The target is a bacterial 4a-hydroxytetrahydrobiopterin dehydratase.

Target sequence: MNNKNIQHLLKSIPKWSLVKEEGIFKIQRCYKFKNFKQALNFTNMIGDMAENVGHHPSLLTEWGRVRVTWWSHSINGLQEIDVICAKKTDALDCF

Starting antibody Fv, with heavy (HC) and light (LC) chains each numbered sequentially: VH: QVQLVESGGGLVQPGRSLRLSCAASGFSFRYVIMHWVRQVPGKGLEWVSGITMIESKMVYADFVKGRFTIARDNAKNSLFLQMNSLRAEDTALYYCAKAQHIDYRPIHGMDVWGQGTTVTVSS VL: AIQMTQSPSSLSASVGDRVTITCRTSQTVKNKLNWYQQKPGKAPKLLIYDATTLESGVPSRFSGSGYGTDFTLTISSLQPEDFATYFCQQTYSNPRAFGQGTKVEIK

The predicted pose of the binder on its target:
Amino acid sequence: MNNKNIQHLLKSIPKWSLVKEEGIFKIQRCYKFKNFKQALNFTNMIGDMAENVGHHPSLLTEWGRVRVTWWSHSINGLQEIDVICAKKTDALDCF
Amino acid sequence: QVQLVESGGGLVQPGRSLRLSCAASGFSFRYVIMHWVRQVPGKGLEWVSGITMIESKMVYADFVKGRFTIARDNAKNSLFLQMNSLRAEDTALYYCAKAQHIDYRPIHGMDVWGQGTTVTVSS
Amino acid sequence: AIQMTQSPSSLSASVGDRVTITCRTSQTVKNKLNWYQQKPGKAPKLLIYDATTLESGVPSRFSGSGYGTDFTLTISSLQPEDFATYFCQQTYSNPRAFGQGTKVEIK
Repeated sequence: MNNKNIQHLLKSIPKWSLVKEEGIFKIQRCYKFKNFKQALNFTNMIGDMAENVGHHPSLLTEWGRVRVTWWSHSINGLQEIDVICAKKTDALDCF
Repeated sequence: QVQLVESGGGLVQPGRSLRLSCAASGFSFRYVIMHWVRQVPGKGLEWVSGITMIESKMVYADFVKGRFTIARDNAKNSLFLQMNSLRAEDTALYYCAKAQHIDYRPIHGMDVWGQGTTVTVSS
Repeated sequence: AIQMTQSPSSLSASVGDRVTITCRTSQTVKNKLNWYQQKPGKAPKLLIYDATTLESGVPSRFSGSGYGTDFTLTISSLQPEDFATYFCQQTYSNPRAFGQGTKVEIK
């Protein structure tokens, strides 16, 4: 992993948090919605995007919120594709 | 083939309501930001409203404030504009339009437009 | 709201002429400026987005330039099919305002 490259890229996704789970660095964002229907709709949109990209997140969907977590299993950490997918996720909710 | 078809226009009296519909086909409607734009015949274009894919953000031009509501039904590939408290100055041809959508990122150019539906507000 | 001013309001030119239309915004819109062509009785057609990027299928005689508040649409060699009204639109902030339009007529 190129730490300078990843740190630079993280500046482009300021609403995402760097977190560490079971020793693995990941990026995470929680989205809020009016109800479960909107949250589930957003979850399904992320699922479709992930299938097209061939890279998959962890998704936690609750009434009125979705927590999205990106990381790469192949390296047990973060790489450029995780930041790219975070940007694609943001685009699903951006006007 | 990508297509947008507006309907629901007509003649209404000031103060009354009208609901416009836009039927979409030929593209993945649920992944596209949608817009309404109006035009008085022989005049310029006026952006009315826009809505995101998940219906979490709806945006309106200043002149609309509180009178119009944009909505979408992704299961039916349909966009709507509920227009309340109509005024004579709302008389126009109303277009629905889709934003460009490349690689799940909206690029806010409106690349496909419908034929428009005419709204006339007159006593 | 960001004010959009196009110049000129109308112009007449001959086939083969270089035509330049300007769009000025009251605040910076960075590169978030689009150009549309509209012929009578037709819906607008997207020509250029993000100030300089040609939409697919648009002839290369059309070009856009600018950043910030001053933008230009250029038709390098005017063709008979280019008679139309041209609109700029900013997409940097809401409302996504259009300019008032520039009508291009052939002499």

All structures and outcomes here come from computation, and none has been measured in the lab.

## Variant 1

HC Y31D with LC R96L is computed to be about neutral. In the starting design, HC Tyr31 lies against target Met45 and hydrogen-bonds to Asp48, while LC Arg96 contacts the target's C-terminal Phe95 and hydrogen-bonds to its backbone. The variant has no reliable modelled pose, so I would not conclude that either residue is dispensable. The parent sequence stays.

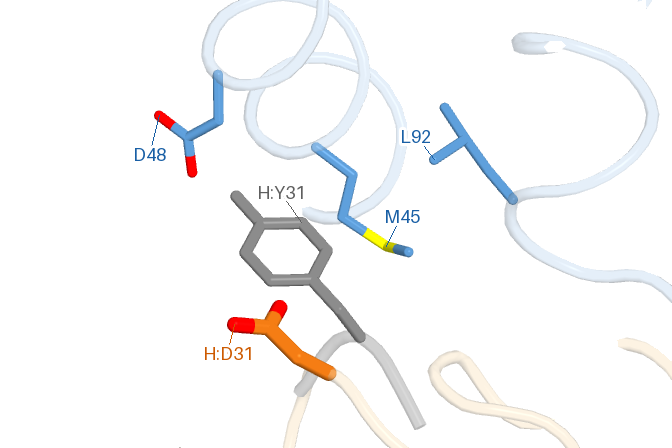
HC Y31D near target Met45, Asp48 and Leu92, with the old side chain gray, the new one orange and target residues blue. Throughout, dashed lines are the polar contacts of just the one model drawn; the text follows the consensus of the predictions, so the two can differ.

## Variant 2

HC T52P/I54Y/Y104R is expected to be a weaker binder. In the parent sequence, HC Thr52 touches target Phe95, HC Ile54 sits among Phe33, Phe42 and Met45, and HC Tyr104 meets Met49, Asn52 and Leu92. Three largely hydrophobic contact sites change at once, and without a trustworthy pose the blame cannot be divided.

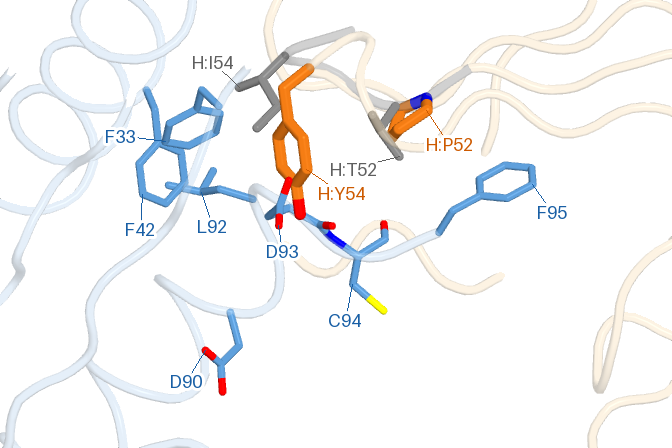
HC I54Y and T52P, laid onto the earlier pose, near target Phe33, Phe42 and Leu92 through Phe95.

## Variant 3

HC Y31W, in CDR-H1, is computed to be favorable and becomes the parent sequence. The tryptophan gives up tyrosine's hydrogen bond to target Asp48 but still lies against Met45 and Asp48, and now reaches Leu92. HC Arg30 also gains a salt bridge to Asp48. The larger ring probably helps by covering more hydrophobic helix surface while its neighbor pairs with the acid.

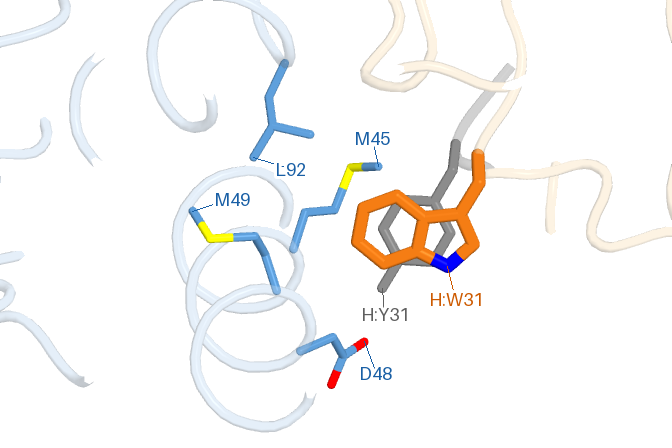
HC Y31W with target Met45, Asp48, Met49 and Leu92.

## Variant 4

HC T52N/S56E/K57R with LC N94Y is expected to be a much weaker binder. The parent sequence holds target Asp93 through a hydrogen bond from HC Ser56 and a salt bridge and backbone hydrogen bond from HC Lys57. HC Thr52 and LC Asn94 touch Phe95. No dependable pose emerges, though a glutamate beside Asp93 could plausibly repel it.

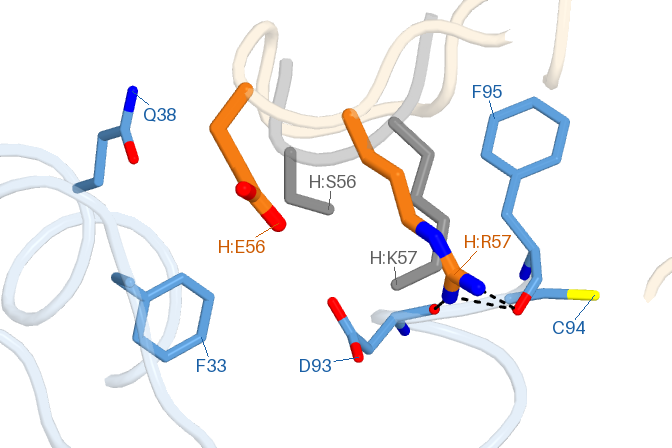
HC K57R and S56E near target Phe33, Gln38, Asp93, Cys94 and Phe95.

## Variant 5

The prediction for HC T52S/H108Y with LC P95V is favorable, and all three substitutions carry forward. In CDR-H3, HC Tyr108 settles against target Phe95, where histidine had no stable contact in the parent sequence. HC Ser52 only grazes Cys94 and Phe95, and LC Val95, like the proline, makes no lasting contact. HC Lys57 gains contact with Phe95, while LC Arg96 loses its hydrogen bond and HC Met53 leaves Met45. The aromatic pairing is an attractive explanation, but it is not isolated.

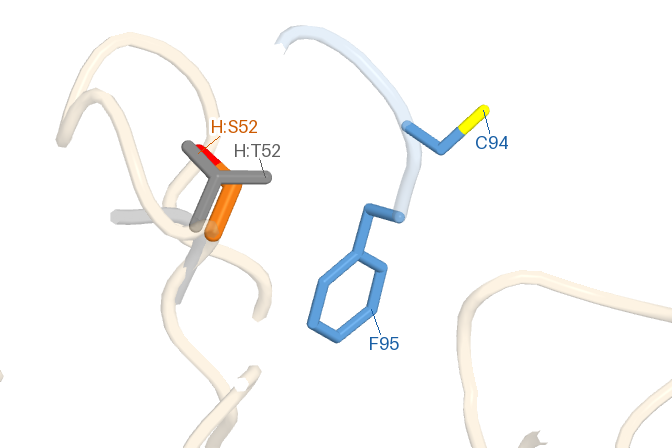
HC T52S beside target Cys94 and Phe95.

## Variant 6

HC I54F/Y108R with LC N94T is computed to be unfavorable. HC Phe54 keeps most of isoleucine's contacts but loses target Leu92, and LC Thr94 touches Phe95 as asparagine did. HC Arg108 fails to replace the tyrosine against Phe95, which may be the main cost.

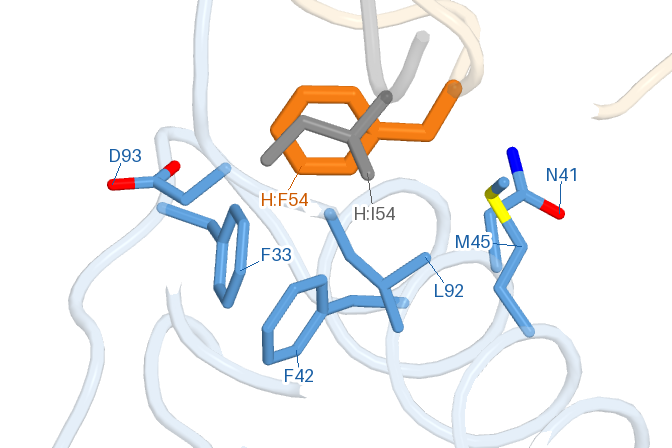
HC I54F among target Phe33, Asn41, Phe42, Met45, Leu92 and Asp93.

## Variant 7

A much weaker binder is expected from HC G50Y/S52N/S56T, and its pose is uncertain. HC Gly50 and Ser52 sit at the edge of target Phe95, and HC Ser56 hydrogen-bonds to Asp93. All three CDR-H2 residues grow, so I suspect they crowd the target's tail.

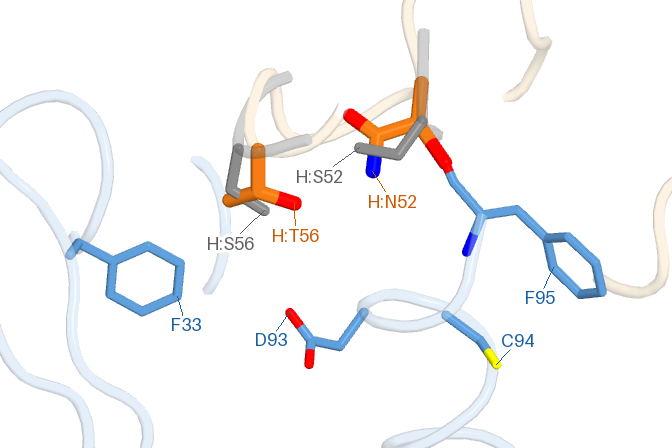
HC S56T and S52N near target Phe33, Asp93, Cys94 and Phe95.

## Variant 8

HC P106Y with LC R96W comes out unfavorable in the calculation. HC Tyr106 reaches target Ala91 and Cys94, where proline had no persistent contact, and HC Ser56 picks up Phe33. However, LC Trp96 barely reaches Phe95, which arginine lay against. Weakening that contact may outweigh the additions.

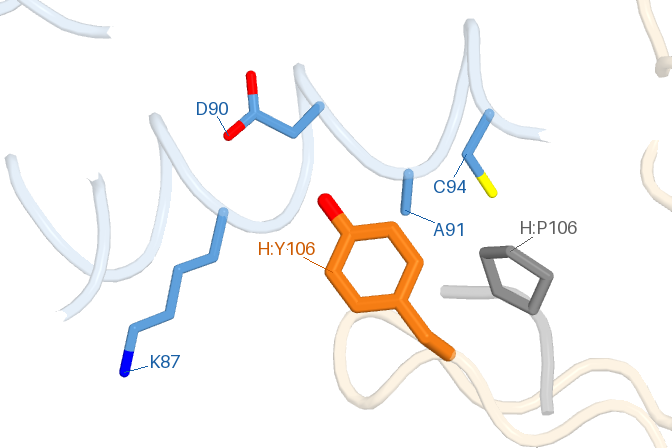
HC P106Y, with the old binder laid onto the new pose, near target Lys87, Asp90, Ala91 and Cys94.

## Variant 9

HC I54V/E55S/R105E/Y108F is expected to be a stronger binder and is the new parent sequence. HC Val54 covers less than isoleucine, touching target Asn41 and Met45. HC Ser55 makes a backbone hydrogen bond to Gln38, which glutamate only brushed. HC Phe108 contacts Cys94 as well as Phe95, and HC position 105 has no steady contact before or after.

Nearby, HC Ile33 gains target Cys94, HC Met53 regains Met45 and HC Ser56 meets Phe33. Smaller residues may let CDR-H2 seat better, though no single substitution can take the credit.

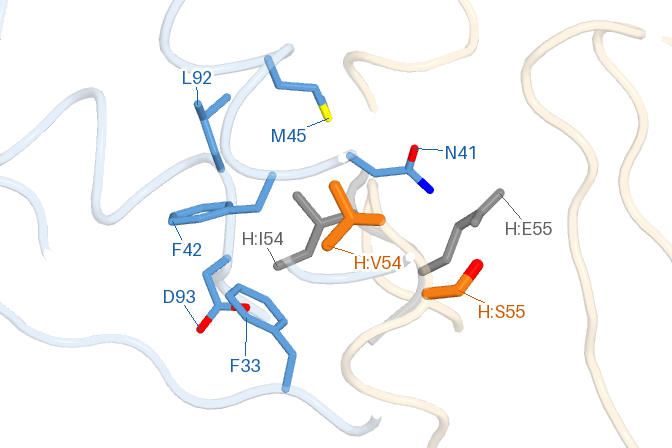
HC I54V and E55S near target Phe33, Asn41, Phe42, Met45, Leu92 and Asp93.

## Variant 10

HC S55D/D103W is computed to be strongly unfavorable. HC Asp55 loses the hydrogen bond to target Gln38, and HC Trp103 merely leans on Lys88, where aspartate formed a salt bridge. HC Met53 also slips off Met45. Two polar anchors in separate loops disappear together, which could account for the size of the drop.

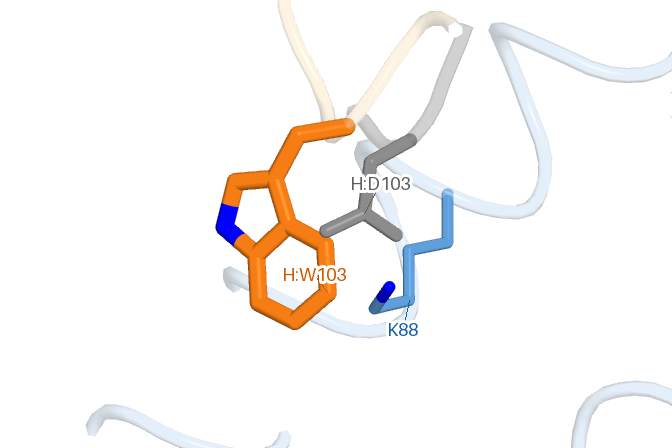
HC D103W beside target Lys88.

## Variant 11

HC I51F/M53L/S56V is also expected to bind much more weakly. HC position 51 remains marginal to target Phe95, but HC Leu53 only skims Met45 and Leu92, which methionine covered. HC Val56 has no hydroxyl for Asp93 and instead touches Gln38, and HC Lys57 loses both of its bonds to Asp93. Every variant replacing HC Ser56 has fared far worse, suggesting that this small hydroxyl matters, although it never changes alone.

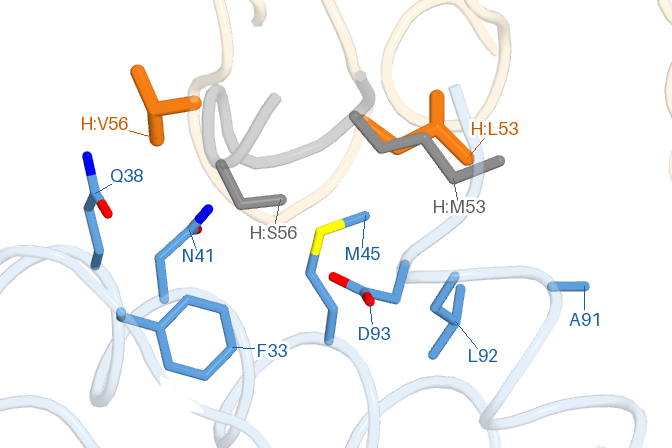
HC M53L and S56V near target Phe33, Gln38, Met45, Leu92 and Asp93.

## Variant 12

The computed effect of HC V54T/S55G is unfavorable. HC Thr54 touches target Phe42 in place of Asn41 and Met45, and HC Gly55 loses the hydrogen bond to Gln38. Threonine brings a hydroxyl into a mostly nonpolar site and glycine may loosen the loop, so either could be responsible.

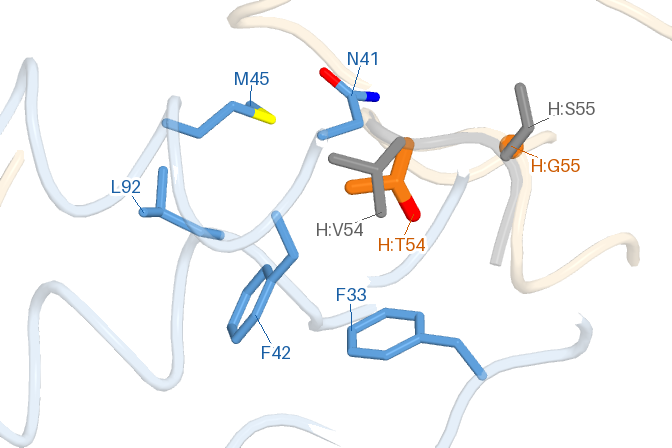
HC V54T and S55G near target Phe33, Asn41, Phe42, Met45 and Leu92.

## Variant 13

HC R30N/F108S is expected to be a weaker binder. HC Asn30 cannot keep the salt bridge to target Asp48, and HC Ser108 drops the ring's contacts with Cys94 and Phe95. HC Asp103 and Tyr104 gain contacts with the target's helices, apparently too little to compensate.

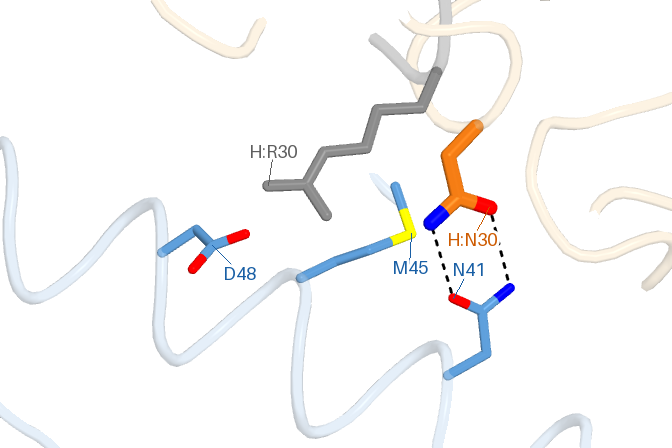
HC R30N near target Asn41, Met45 and Asp48.

## Variant 14

HC W31F/H101M/F108Y is computed to be favorable and takes over as the parent sequence. HC Phe31 keeps target Met45 and Leu92 while releasing Asp48. HC Tyr108 holds the same partners as phenylalanine, and HC Met101 just brushes Ala91, where histidine had no stable contact.

The benefit may come from CDR-H3 settling: HC Asp103 adds a backbone hydrogen bond to target Lys88, HC Tyr104 trades Lys87 for Met49, and HC Pro106 meets Ala91. HC Trp47 loses Phe95.

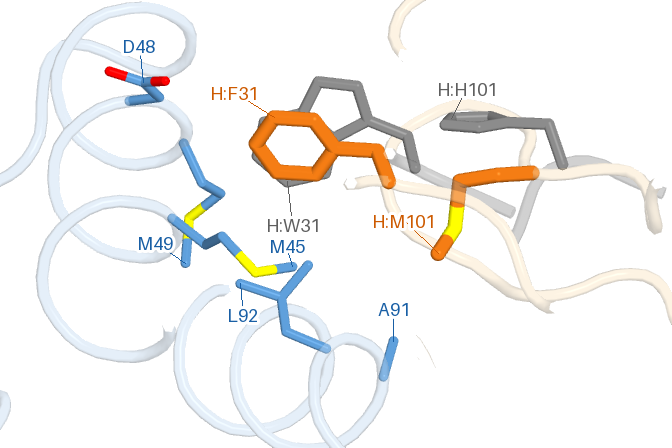
HC W31F and H101M near target Met45, Asp48, Met49, Ala91 and Leu92.

## Variant 15

With HC V32H/P106I, the prediction is a stronger binder, and both substitutions are kept. HC position 32 has no steady target contact either way. HC Ile106 retains proline's contact with target Ala91 but not Cys94, which HC Ile33 and Tyr108 also lose. The contacts do not explain this gain.

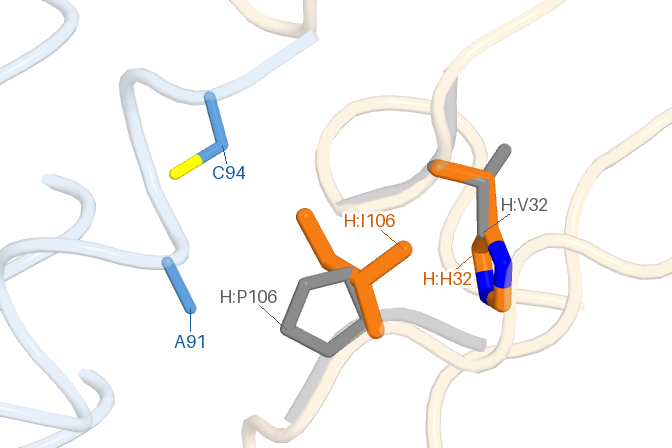
HC P106I and V32H, shown with target Ala91 and Cys94.

## Variant 16

LC N94R, in CDR-L3, is computed to make little difference, so the parent sequence stands. Arginine touches target Phe95 as asparagine did, while LC Arg96 loses the hydrogen bond to the Phe95 backbone that it had regained. The extra positive charge offers no evident advantage.

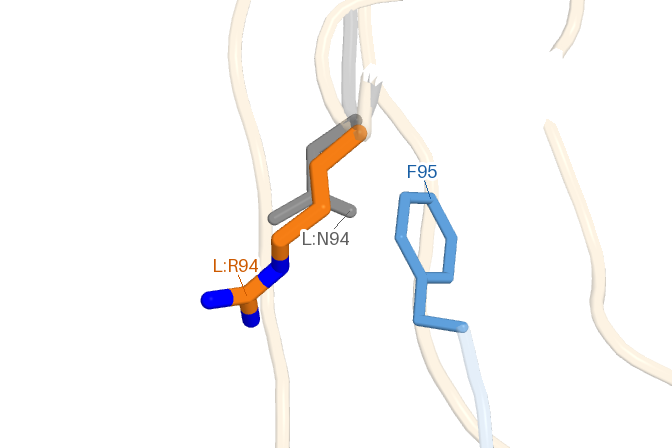
LC N94R beside target Phe95.

## Variant 17

HC Y104V/I106V with LC R96K is predicted to be unfavorable. HC Tyr104 spans target Met49, Asn52 and Lys88 and hydrogen-bonds to Asn52, whereas valine touches Ile84, Lys87 and Lys88. HC Val106 keeps Ala91 and adds Cys94, and LC Lys96 stays against Phe95 without the hydrogen bond. CDR-H2 contacts rearrange too. Losing tyrosine's reach across two helices is a plausible cost.

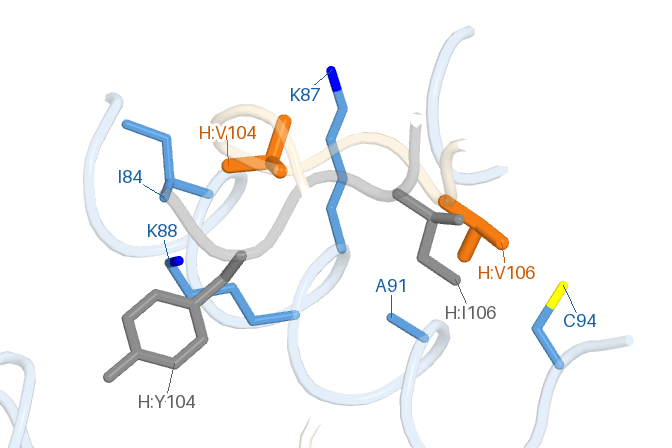
HC Y104V and I106V, with the old binder laid onto the new pose, near target Ile84, Lys87, Lys88, Ala91 and Cys94.

## Variant 18

HC F31K/V59W is expected to be a weaker binder. HC Lys31 abandons target Met45 and Leu92 and forms no stable pair with nearby Asp48. HC Trp59 touches Phe95 as valine did, and HC Tyr104 gains Leu92. The lost ring is the likelier problem, although the neutral result with HC Asp31 in variant 1 keeps that inference tentative.

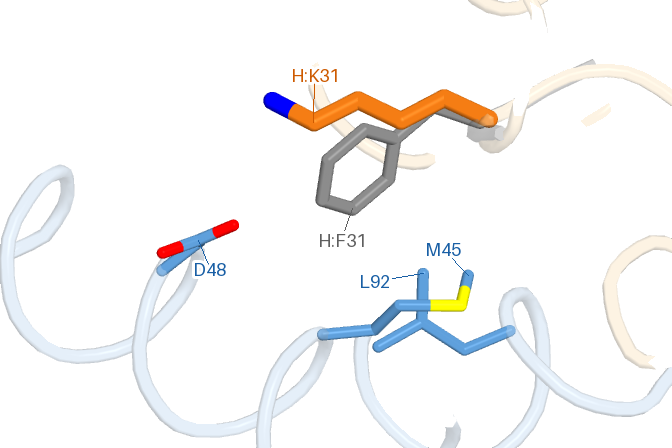
HC F31K near target Met45, Asp48 and Leu92.

## The resulting design

Variant 15 is the best overall, with a confidently modelled interface, and is expected to be a much stronger binder than the start. It carries HC Y31F/V32H/T52S/I54V/E55S/H101M/R105E/P106I/H108Y and LC P95V.

Final sequence: VH: QVQLVESGGGLVQPGRSLRLSCAASGFSFRFHIMHWVRQVPGKGLEWVSGISMVSSKMVYADFVKGRFTIARDNAKNSLFLQMNSLRAEDTALYYCAKAQMIDYEIIYGMDVWGQGTTVTVSS VL: AIQMTQSPSSLSASVGDRVTITCRTSQTVKNKLNWYQQKPGKAPKLLIYDATTLESGVPSRFSGSGYGTDFTLTISSLQPEDFATYFCQQTYSNVRAFGQGTKVEIK

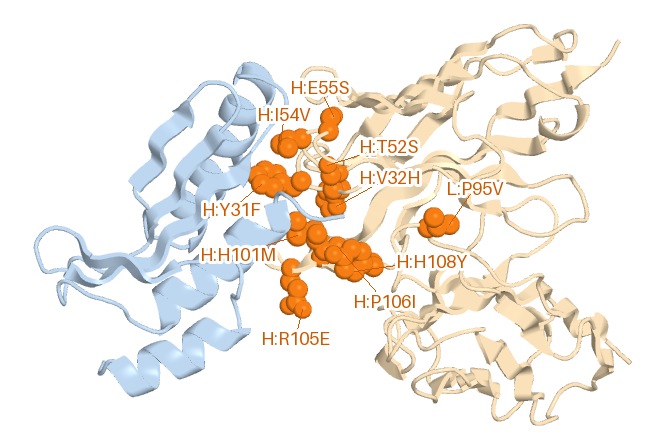
The final complex, with the target pale blue, the binder pale orange and side chains that differ from the start as orange spheres.

## What the predictions favor

The predictions favor enclosing the target's terminal Phe95 with HC Ile33, His35, Lys57, Val59 and a tyrosine or phenylalanine at HC 108, together with LC Asn94 and Arg96. Target Met45 and Leu92 suit an aromatic ring at HC 31 and methionine at HC 53. Small residues do best in the neighboring stretch of CDR-H2: serine at HC 52 and 55, and valine at HC 54 against target Phe33 and Phe42.

Around these contacts, the favored polar pairs are HC Arg30 with target Asp48, HC Ser55 with Gln38, HC Ser56 and Lys57 with Asp93, HC Asp103 with Lys88, and HC Tyr104 with Asn52.

The predictions argue against adding bulk at HC 50 to 56, placing acids at HC 55 or 56, removing the rings at HC 104 or 108, and giving up the salt bridges. Most of these preferences come from combined substitutions, and HC Y31W is the only gain traced to a single one.